The target is the probable dual specificity protein phosphatase DDB_G0283417 from Dictyostelium, and the binder is a nanobody; residues are numbered sequentially along each chain as shown.

Target sequence: MVNLEELSLKRNNMKRTETTFTDISGKRYQVANINEENSESNRIELNRTSGFVIDTKPDDLSHKIEIIIPQSILNNNNNNYESINLYIGSQDAAFNKLDLQLKNIKSILNVGIGINNLFTKENSDINDGFIINYCNVEIFDDVNFNIIEKFDKCFEFIDSNIGGVENNGILVHCNAGVSRSATILISYLMKKLKIPLSLSLEILKSSRPQCKPNQGFLKQLEIFEKELLF
Starting binder sequence: QVQLQESGGGLVQPGGSLRLSCAASGSTVSTSSVGWYRQAPGKQREPVAISVSSGELFYAEPVKGRFTISRDNAQNKVYLQMNSLKPEDTAVYYCWLYSPRLRRGSWGQGTQVTVSS

This is the structural model for those sequences.
Amino acid sequence: MVNLEELSLKRNNMKRTETTFTDISGKRYQVANINEENSESNRIELNRTSGFVIDTKPDDLSHKIEIIIPQSILNNNNNNYESINLYIGSQDAAFNKLDLQLKNIKSILNVGIGINNLFTKENSDINDGFIINYCNVEIFDDVNFNIIEKFDKCFEFIDSNIGGVENNGILVHCNAGVSRSATILISYLMKKLKIPLSLSLEILKSSRPQCKPNQGFLKQLEIFEKELLF
Amino acid sequence: QVQLQESGGGLVQPGGSLRLSCAASGSTVSTSSVGWYRQAPGKQREPVAISVSSGELFYAEPVKGRFTISRDNAQNKVYLQMNSLKPEDTAVYYCWLYSPRLRRGSWGQGTQVTVSS
Repeated sequence: MVNLEELSLKRNNMKRTETTFTDISGKRYQVANINEENSESNRIELNRTSGFVIDTKPDDLSHKIEIIIPQSILNNNNNNYESINLYIGSQDAAFNKLDLQLKNIKSILNVGIGINNLFTKENSDINDGFIINYCNVEIFDDVNFNIIEKFDKCFEFIDSNIGGVENNGILVHCNAGVSRSATILISYLMKKLKIPLSLSLEILKSSRPQCKPNQGFLKQLEIFEKELLF
Repeated sequence: QVQLQESGGGLVQPGGSLRLSCAASGSTVSTSSVGWYRQAPGKQREPVAISVSSGELFYAEPVKGRFTISRDNAQNKVYLQMNSLKPEDTAVYYCWLYSPRLRRGSWGQGTQVTVSS
């Protein structure tokens, strides 16, 4: 468990109408003009002491998972170490075109329930040609849901769509970006980095502090850990 | 910027011992997760021993009971004591550190361990 990060109790939603961002360093920003796309100059930095985000409002953007991973671990390219372009978030992150473009996210793994895919080929005309490659794997946030059975499909999609010469990014999201998407990414890192559950959980929580797989998912992650033969 | 420097590798006979050392700068070992990985020729890099920041210890099955990871917080170092070495332990050994506060992982350059008659 990551003891150095302050796990703030949930905070009341801000009484503002603007979208609030939290970047990976814990800085919070507010967009002053929501109609302007692709402009970081419209951001107003907020106090860092409010860096923990609990809810799924539009200001709950994706967080990059920060690991320097040898290429030989991820994709058998032995020549370089590189940061992977892998993100976790809520449905709000999946709907934010500007943020997806700025992060070079080209693919979305949607593991939530009842969340529409906004940037499809069928909708490209109304999105100025912006198209995301989607994979939908419906996962209920229920302690009895068998999430292990979904791991292979999720891993195959991530592996097939991340990186390349353009450093293509992928967002893995559910409704809140707390339990389901976190569980998929925790298991993915365990398999790809060959690390124990506690360390993978620490990495996810360091990147997105609100990550908290439900107790049933945690038990299944423990089973998965044993199958990986550490 | 986190920097890791391994030392203590070398040539040793089967059954021998080596102690690898990893000096860290730019991050604090006591508040980080640290570990040792190894990569044998033609194989993927694999974990050997991991000390999570919470205090939990994990060892790969082939090294359990023979290798011990430890920390020296005062000197900001990580160690791997390797006993009863076997030819299959021959590899480049890499120190690894993940700082949850900095949200950064870092690798050392590696140190060669060769176990041969």

Nothing here was measured in a lab: the structures are computed, and each effect was called from how favorably a structure prediction model rated the interface.

The first variant carried two swaps in CDR3: phenylalanine in place of Tyr98 and isoleucine in place of Arg103. Tyr98 packed against the target's Ile203 and Ser206. Arg103 lay against Glu66 and Ser206, and its side chain hydrogen-bonded to the backbone of Ser206. When both swaps were put into the binder, its predicted affinity for the target rose. Phe98 kept the contacts of the tyrosine, while Ile103 settled against Ser206 and Ser207 and gave up Glu66. One possible reason is that two less polar side chains suited this patch better, though the pair doesn't show which mattered. This variant became the template.

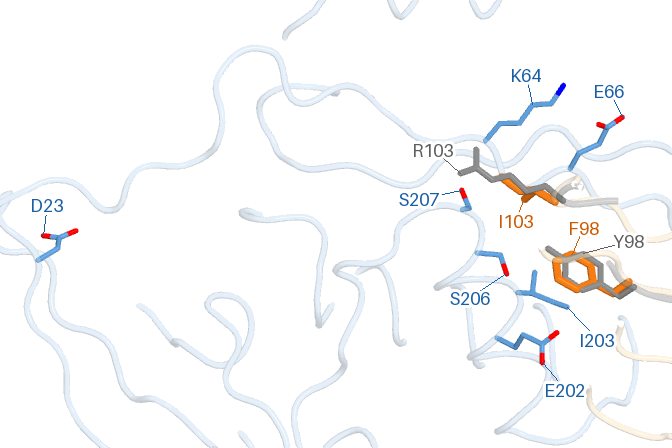
Phenylalanine in place of Tyr98 and isoleucine in place of Arg103 (old side chains gray, new ones orange, target residues blue), near the target's Glu66, Ile203, Ser206 and Ser207. These views use one predicted model apiece and draw its polar contacts as dashes; the text goes by what most predictions agree on, which may be fewer bonds.

The next variant paired tyrosine in place of Phe58, in CDR2, with arginine in place of Phe98. Phe58 had no lasting contact with the target in this template, whereas Phe98 packed on Ile203 and Ser206. For this pair, the model expected binding to fall, and by a wide margin. It gave no pose reliable enough to read new contacts from. Arginine puts a positive charge where an aromatic ring had packed, which may be the cause, but the tyrosine can't be ruled out. The template stayed as it was.

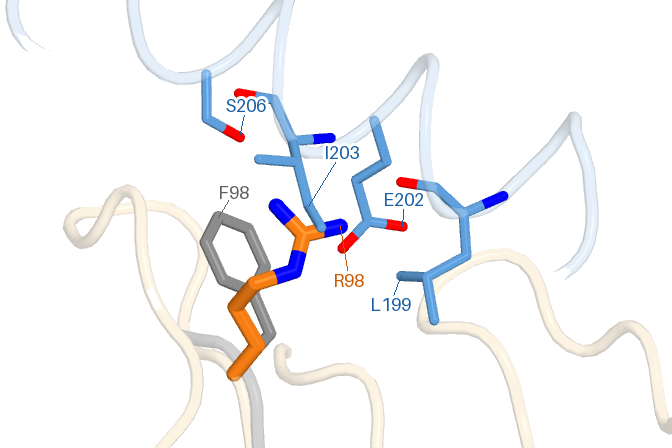
Arginine in place of Phe98, with the variant laid onto the earlier design's pose, near the target's Leu199, Glu202, Ile203 and Ser206.

Two swaps came next: isoleucine in place of Val52 in CDR2, and methionine in place of Gly105 in CDR3. Val52 packed on Leu199, and Gly105 came only faintly near Glu66 and Ile68. It was this double variant whose binding was assessed, and that binding was predicted to be stronger than the template's. Ile52 reached Ser198 as well as Leu199, and Met105 packed on Leu193. The pose also shifted: the binder's Tyr37 gained a hydrogen bond to the backbone of Lys194, while Trp107 lost its packing on Tyr81. Larger nonpolar side chains probably covered more of the target's nonpolar surface. Both swaps were carried forward together.

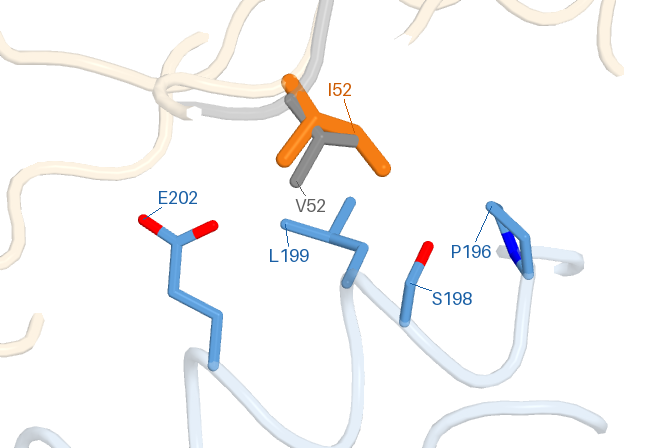
Isoleucine in place of Val52, near the target's Pro196, Ser198, Leu199 and Glu202.

Consider histidine in place of Ser53, in CDR2, together with arginine in place of Met105. Ser53 hydrogen-bonded to Glu202, and Met105 packed on Leu193. Relative to the template, the predicted affinity of this variant was greatly lowered. Its pose was too uncertain for any new contact to be trusted. A charged arginine is a poor replacement for a nonpolar side chain resting on a leucine, which may explain part of the drop, but the two swaps weren't separated. The template was kept.

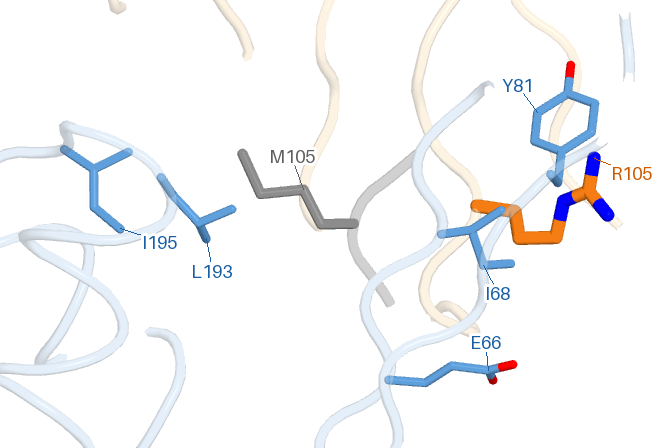
Arginine in place of Met105, with the variant laid onto the earlier design's pose, near the target's Glu66, Ile68, Tyr81, Leu193 and Ile195.

A single swap followed: arginine in place of Ile103, which had packed on Ser206 and Ser207. When this arginine was put back into the binder, predicted affinity for the target fell. Arg103 packed on Glu66, its side chain hydrogen-bonded to the backbone of Ser206, and its own backbone bonded to that of Ile68. Meanwhile the neighboring Arg104 lost its salt bridge with Glu66. Two positive side chains near one glutamate may have offset each other's benefit. The template kept Ile103.

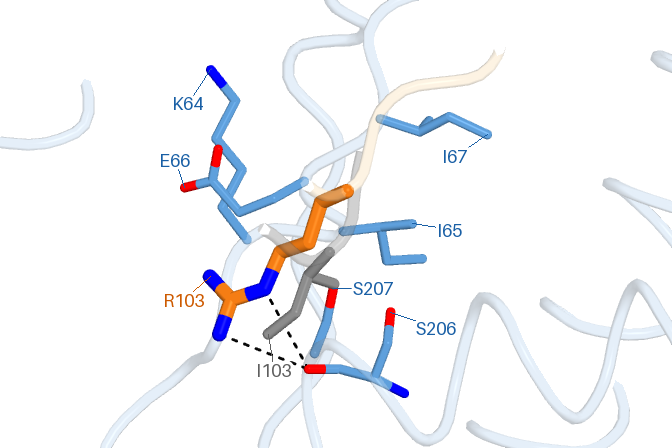
Arginine in place of Ile103, near the target's Glu66, Ile67, Ser206 and Ser207.

The same arginine in place of Ile103 was then combined with glutamine in place of Met105, which had packed on Leu193. For this pair, the model expected binding to fall, this time by a large amount. Arg103 now touched only Ser206, and Gln105 packed on Ile68 rather than Leu193. Tyr37 lost its hydrogen bond to the backbone of Lys194. The arginine alone had cost less, so the glutamine probably added to the loss, perhaps because it is polar where methionine was not. Neither swap was kept.

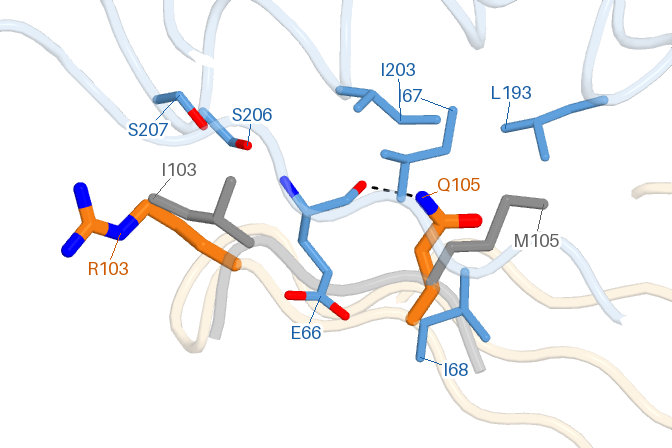
Arginine in place of Ile103 and glutamine in place of Met105, near the target's Glu66, Ile68, Leu193 and Ser206.

Another variant set aspartate in place of Phe58 and arginine in place of Phe98. In this template Phe58 packed on Pro196, and Phe98 still lay on Ile203 and Ser206. It was the binding of this double variant that was assessed, and it was predicted to be far weaker than the template's. Again no pose could be relied on. Both swaps put a charge where an aromatic ring had met the target, a plausible cause, though their shares can't be divided. The template was unchanged.

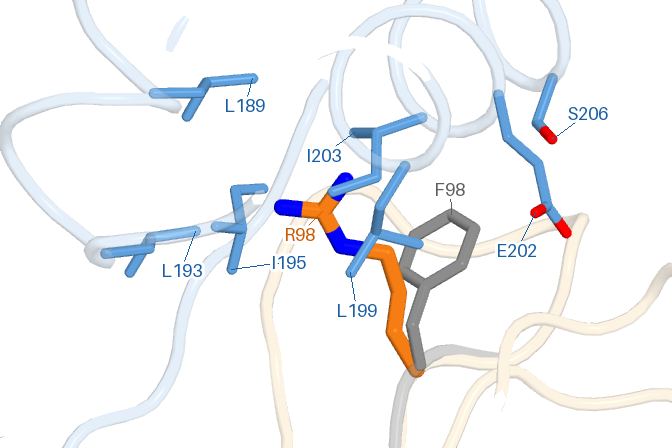
Arginine in place of Phe98, with the variant laid onto the earlier design's pose, near the target's Leu199, Glu202, Ile203 and Ser206.

Consider histidine in place of Phe98 with isoleucine in place of Pro100, both in CDR3. Phe98 had its usual packing, while Pro100 was only loosely near Glu202 and Ser206. Relative to the template, the predicted affinity of this variant was lowered. Yet His98 hydrogen-bonded to Glu202 and Ser206 and packed on Glu202 and Ile203, and Ile100 packed on Glu202. The contacts don't explain the drop; added hydrogen bonds simply didn't bring a better prediction. The template stood.

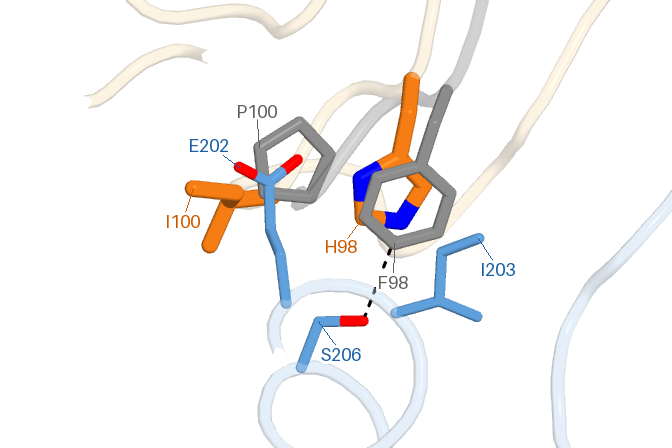
Histidine in place of Phe98 and isoleucine in place of Pro100, near the target's Glu202, Ile203 and Ser206.

Aspartate in place of Ser106, late in CDR3, changed a residue with no lasting contact with the target. When the aspartate was put into the binder, predicted affinity held about level. Asp106 made only a marginal approach to Ile68. A side chain that hardly meets the target probably has little influence on binding. With no gain predicted, the swap was not carried forward.

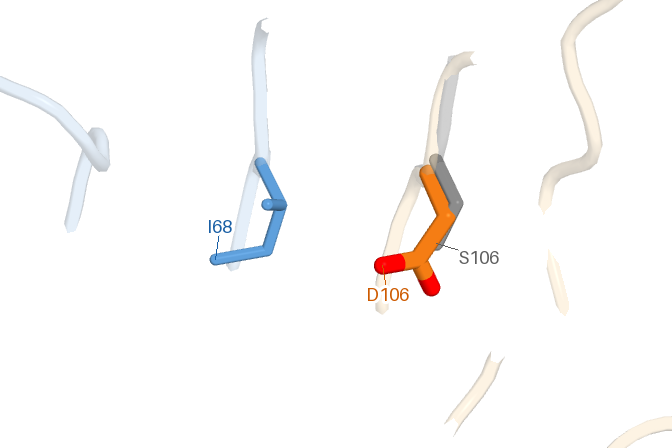
Aspartate in place of Ser106, near the target's Ile68.

Leucine in place of Phe98 tested that position by itself, replacing the ring that packed on Ile203 and Ser206. For this swap, the model expected binding to hold at about the same level. Leu98 packed on Leu199 and Ile203, and the pose shifted. Ser33 lost its hydrogen bond to Glu202 and Tyr37 its bond to the backbone of Leu193, while Pro47 and Glu61 found new contacts with Leu229 and Phe230. Leucine is also nonpolar, which may be why it was tolerated. The template kept Phe98.

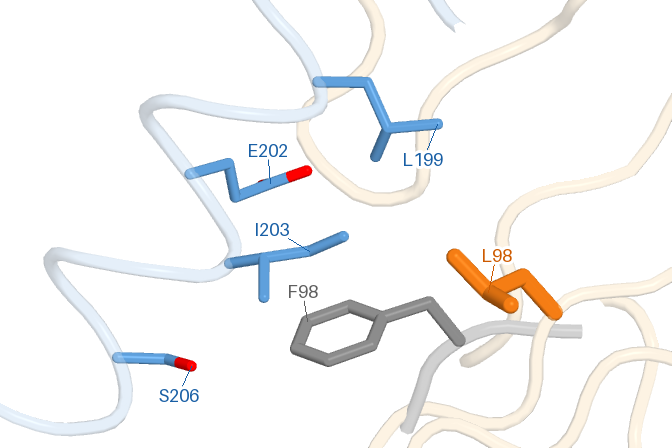
Leucine in place of Phe98, near the target's Leu199, Glu202, Ile203 and Ser206.

The next variant had asparagine in place of Ile52 and histidine in place of Arg104. Ile52 packed on Ser198 and Leu199; Arg104 formed a salt bridge with Glu66 and packed on Ile68. This variant's binding was assessed and predicted to be far weaker than the template's. Asn52 hydrogen-bonded to Ser198 and still touched Leu199, but His104 kept only Ile68. Polar asparagine may suit the leucine less well, and the lost salt bridge may also have counted; the pair leaves this open. Neither swap was kept.

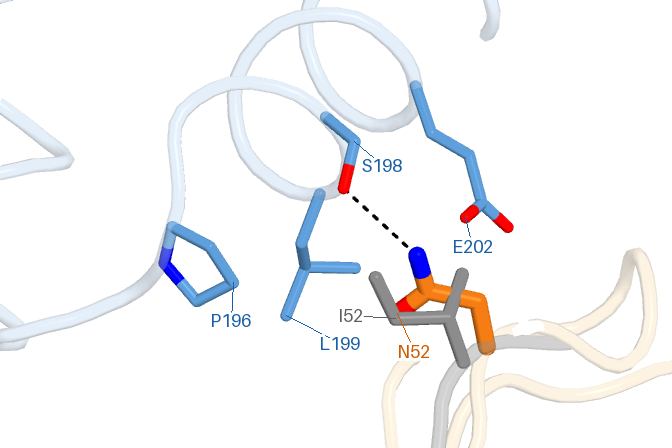
Asparagine in place of Ile52, near the target's Pro196, Ser198, Leu199 and Glu202.

Consider leucine in place of Ile50, a CDR2 residue that packed on Pro196. Relative to the template, the predicted affinity of this variant was raised. Leu50 packed on both Ile195 and Pro196, and Pro100 gained packing on Glu202. This came despite the loss of Tyr37's hydrogen bond to the backbone of Lys194 and of the salt bridge between Arg104 and Glu66. The broader nonpolar contact is the likely reason. Leu50 joined the template.

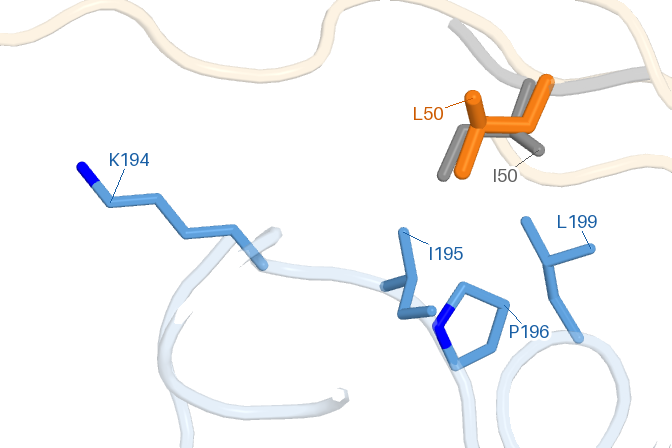
Leucine in place of Ile50, near the target's Lys194, Ile195, Pro196 and Leu199.

Valine in place of Leu50 changed the same position again, where leucine packed on Ile195 and Pro196. When valine was put into the binder, predicted affinity for the target fell sharply. Val50 touched Pro196 and Phe230 but not Ile195, and in the shifted pose Met105 lost Ile67 and Leu193. Valine's smaller side chain may not fill this spot as well. Leu50 stayed.

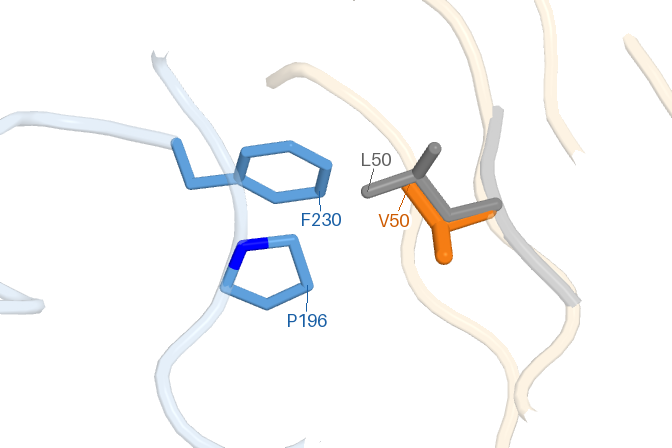
Valine in place of Leu50, with the old binder laid onto the new pose, near the target's Pro196 and Phe230.

Two swaps then came together: aspartate in place of Leu50 and isoleucine in place of Phe98. The old residues packed on Ile195 and Pro196, and on Ile203 and Ser206, respectively. For this variant, the model expected binding to fall by a large amount. The binder took up a different pose, in which Asp50 hydrogen-bonded to Ser198 but sat close to Glu225, and Ile98 packed on Ile195, Pro196 and Leu199. Repulsion between the two negative charges may have contributed. The template was unchanged.

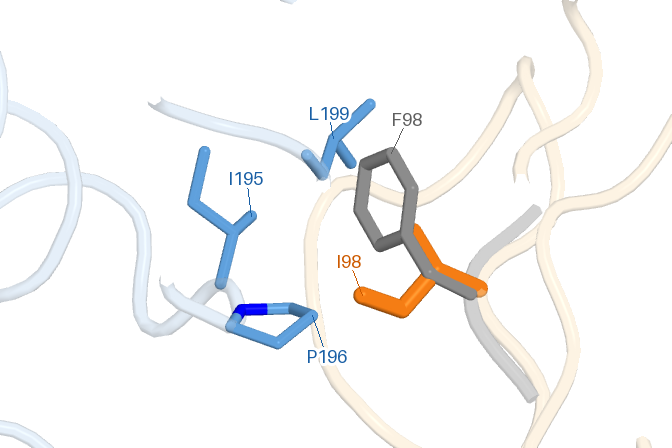
Isoleucine in place of Phe98, with the old binder laid onto the new pose, near the target's Ile195, Pro196 and Leu199.

Leucine in place of Phe98 returned, now with proline in place of Ile103, which had packed on Ser206 and Ser207. The binding of this double variant was assessed and predicted to be far weaker than the template's. Leu98 packed on Glu202 and Ile203, Pro103 touched only Ser206, and Met105 lost Ile67. Leucine alone had made little difference in an earlier template, so the proline is the likelier cause, though not a proven one. Both swaps were dropped.

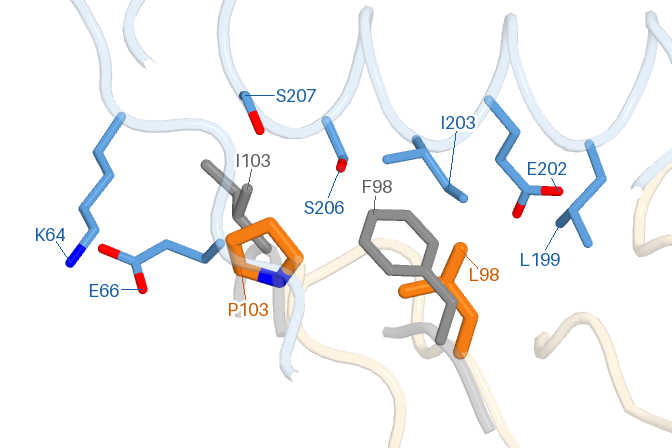
Leucine in place of Phe98 and proline in place of Ile103, near the target's Glu66, Ile203, Ser206 and Ser207.

Consider histidine in place of Ile52, which packed on Leu199, with tyrosine in place of Phe98, which packed on Ile203 and Ser206. Relative to the template, the predicted affinity of this variant was greatly lowered. His52 still packed on Ser198 and Leu199, and Tyr98 on Ile67, Leu199 and Ile203. In the shifted pose, however, Glu56 lost its hydrogen bond to Ser198, and Ile103 moved from Ser206 to Glu66. Those losses may matter more than the new contacts, but neither swap was isolated. The template was kept.

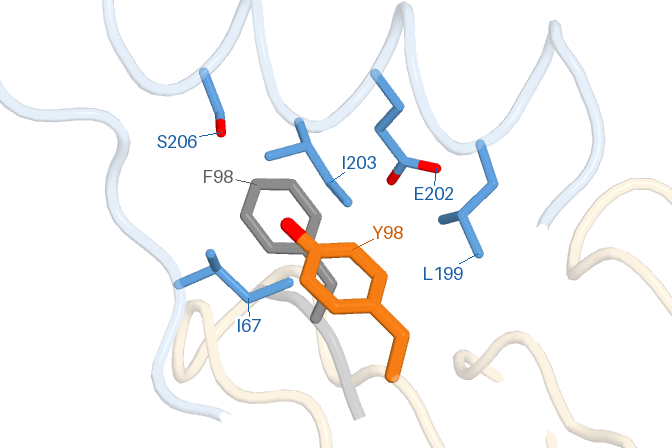
Tyrosine in place of Phe98, near the target's Ile67, Leu199, Ile203 and Ser206.

The best design overall was therefore the template with Leu50, Ile52, Phe98, Ile103 and Met105, predicted to bind far more strongly than the starting binder.

Final binder sequence: QVQLQESGGGLVQPGGSLRLSCAASGSTVSTSSVGWYRQAPGKQREPVALSISSGELFYAEPVKGRFTISRDNAQNKVYLQMNSLKPEDTAVYYCWLFSPRLIRMSWGQGTQVTVSS

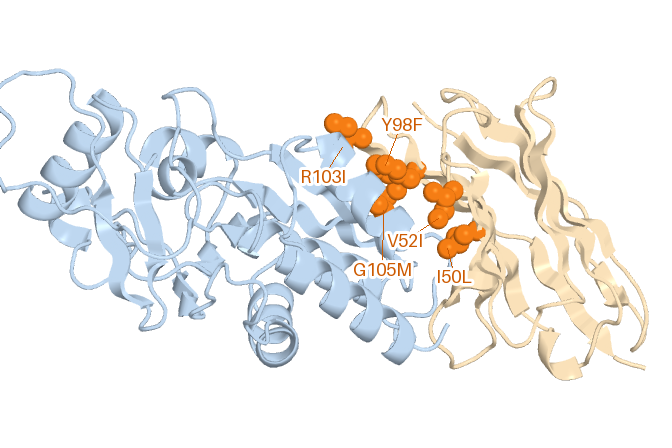
The whole final complex, with the target pale blue, the binder pale orange, and the side chains that differ from the start shown as orange spheres.

The predictions favor a binder that meets this target with a row of well-fitted nonpolar side chains. Position 50 is the clearest case: leucine, packed on Ile195 and Pro196, was favored over isoleucine and strongly over valine. Position 103 favored isoleucine against Ser206 and Ser207, and arginine there was predicted to be weaker even when it gained hydrogen bonds. Position 98 wants a nonpolar side chain near Ile203; phenylalanine and leucine came out about level, while arginine, histidine, isoleucine and tyrosine appeared only in weaker pairs.

Other lessons are less certain. Isoleucine at 52, against Leu199, and methionine at 105, against Ile67, Ile68 and Leu193, entered together, and every polar or charged replacement at either position came in a weaker pair. Phe58, on Pro196 and Phe230, also seems worth keeping, though it too was changed only in pairs. Around this nonpolar row, the final model keeps hydrogen bonds from Ser33 and Ser53 to Glu202, from Glu56 to Ser198, and from Trp107 to the backbone of Ile68.

What the predictions advise against is putting charge into the nonpolar row, trimming the side chain at 50, or trading a good nonpolar fit for an extra hydrogen bond.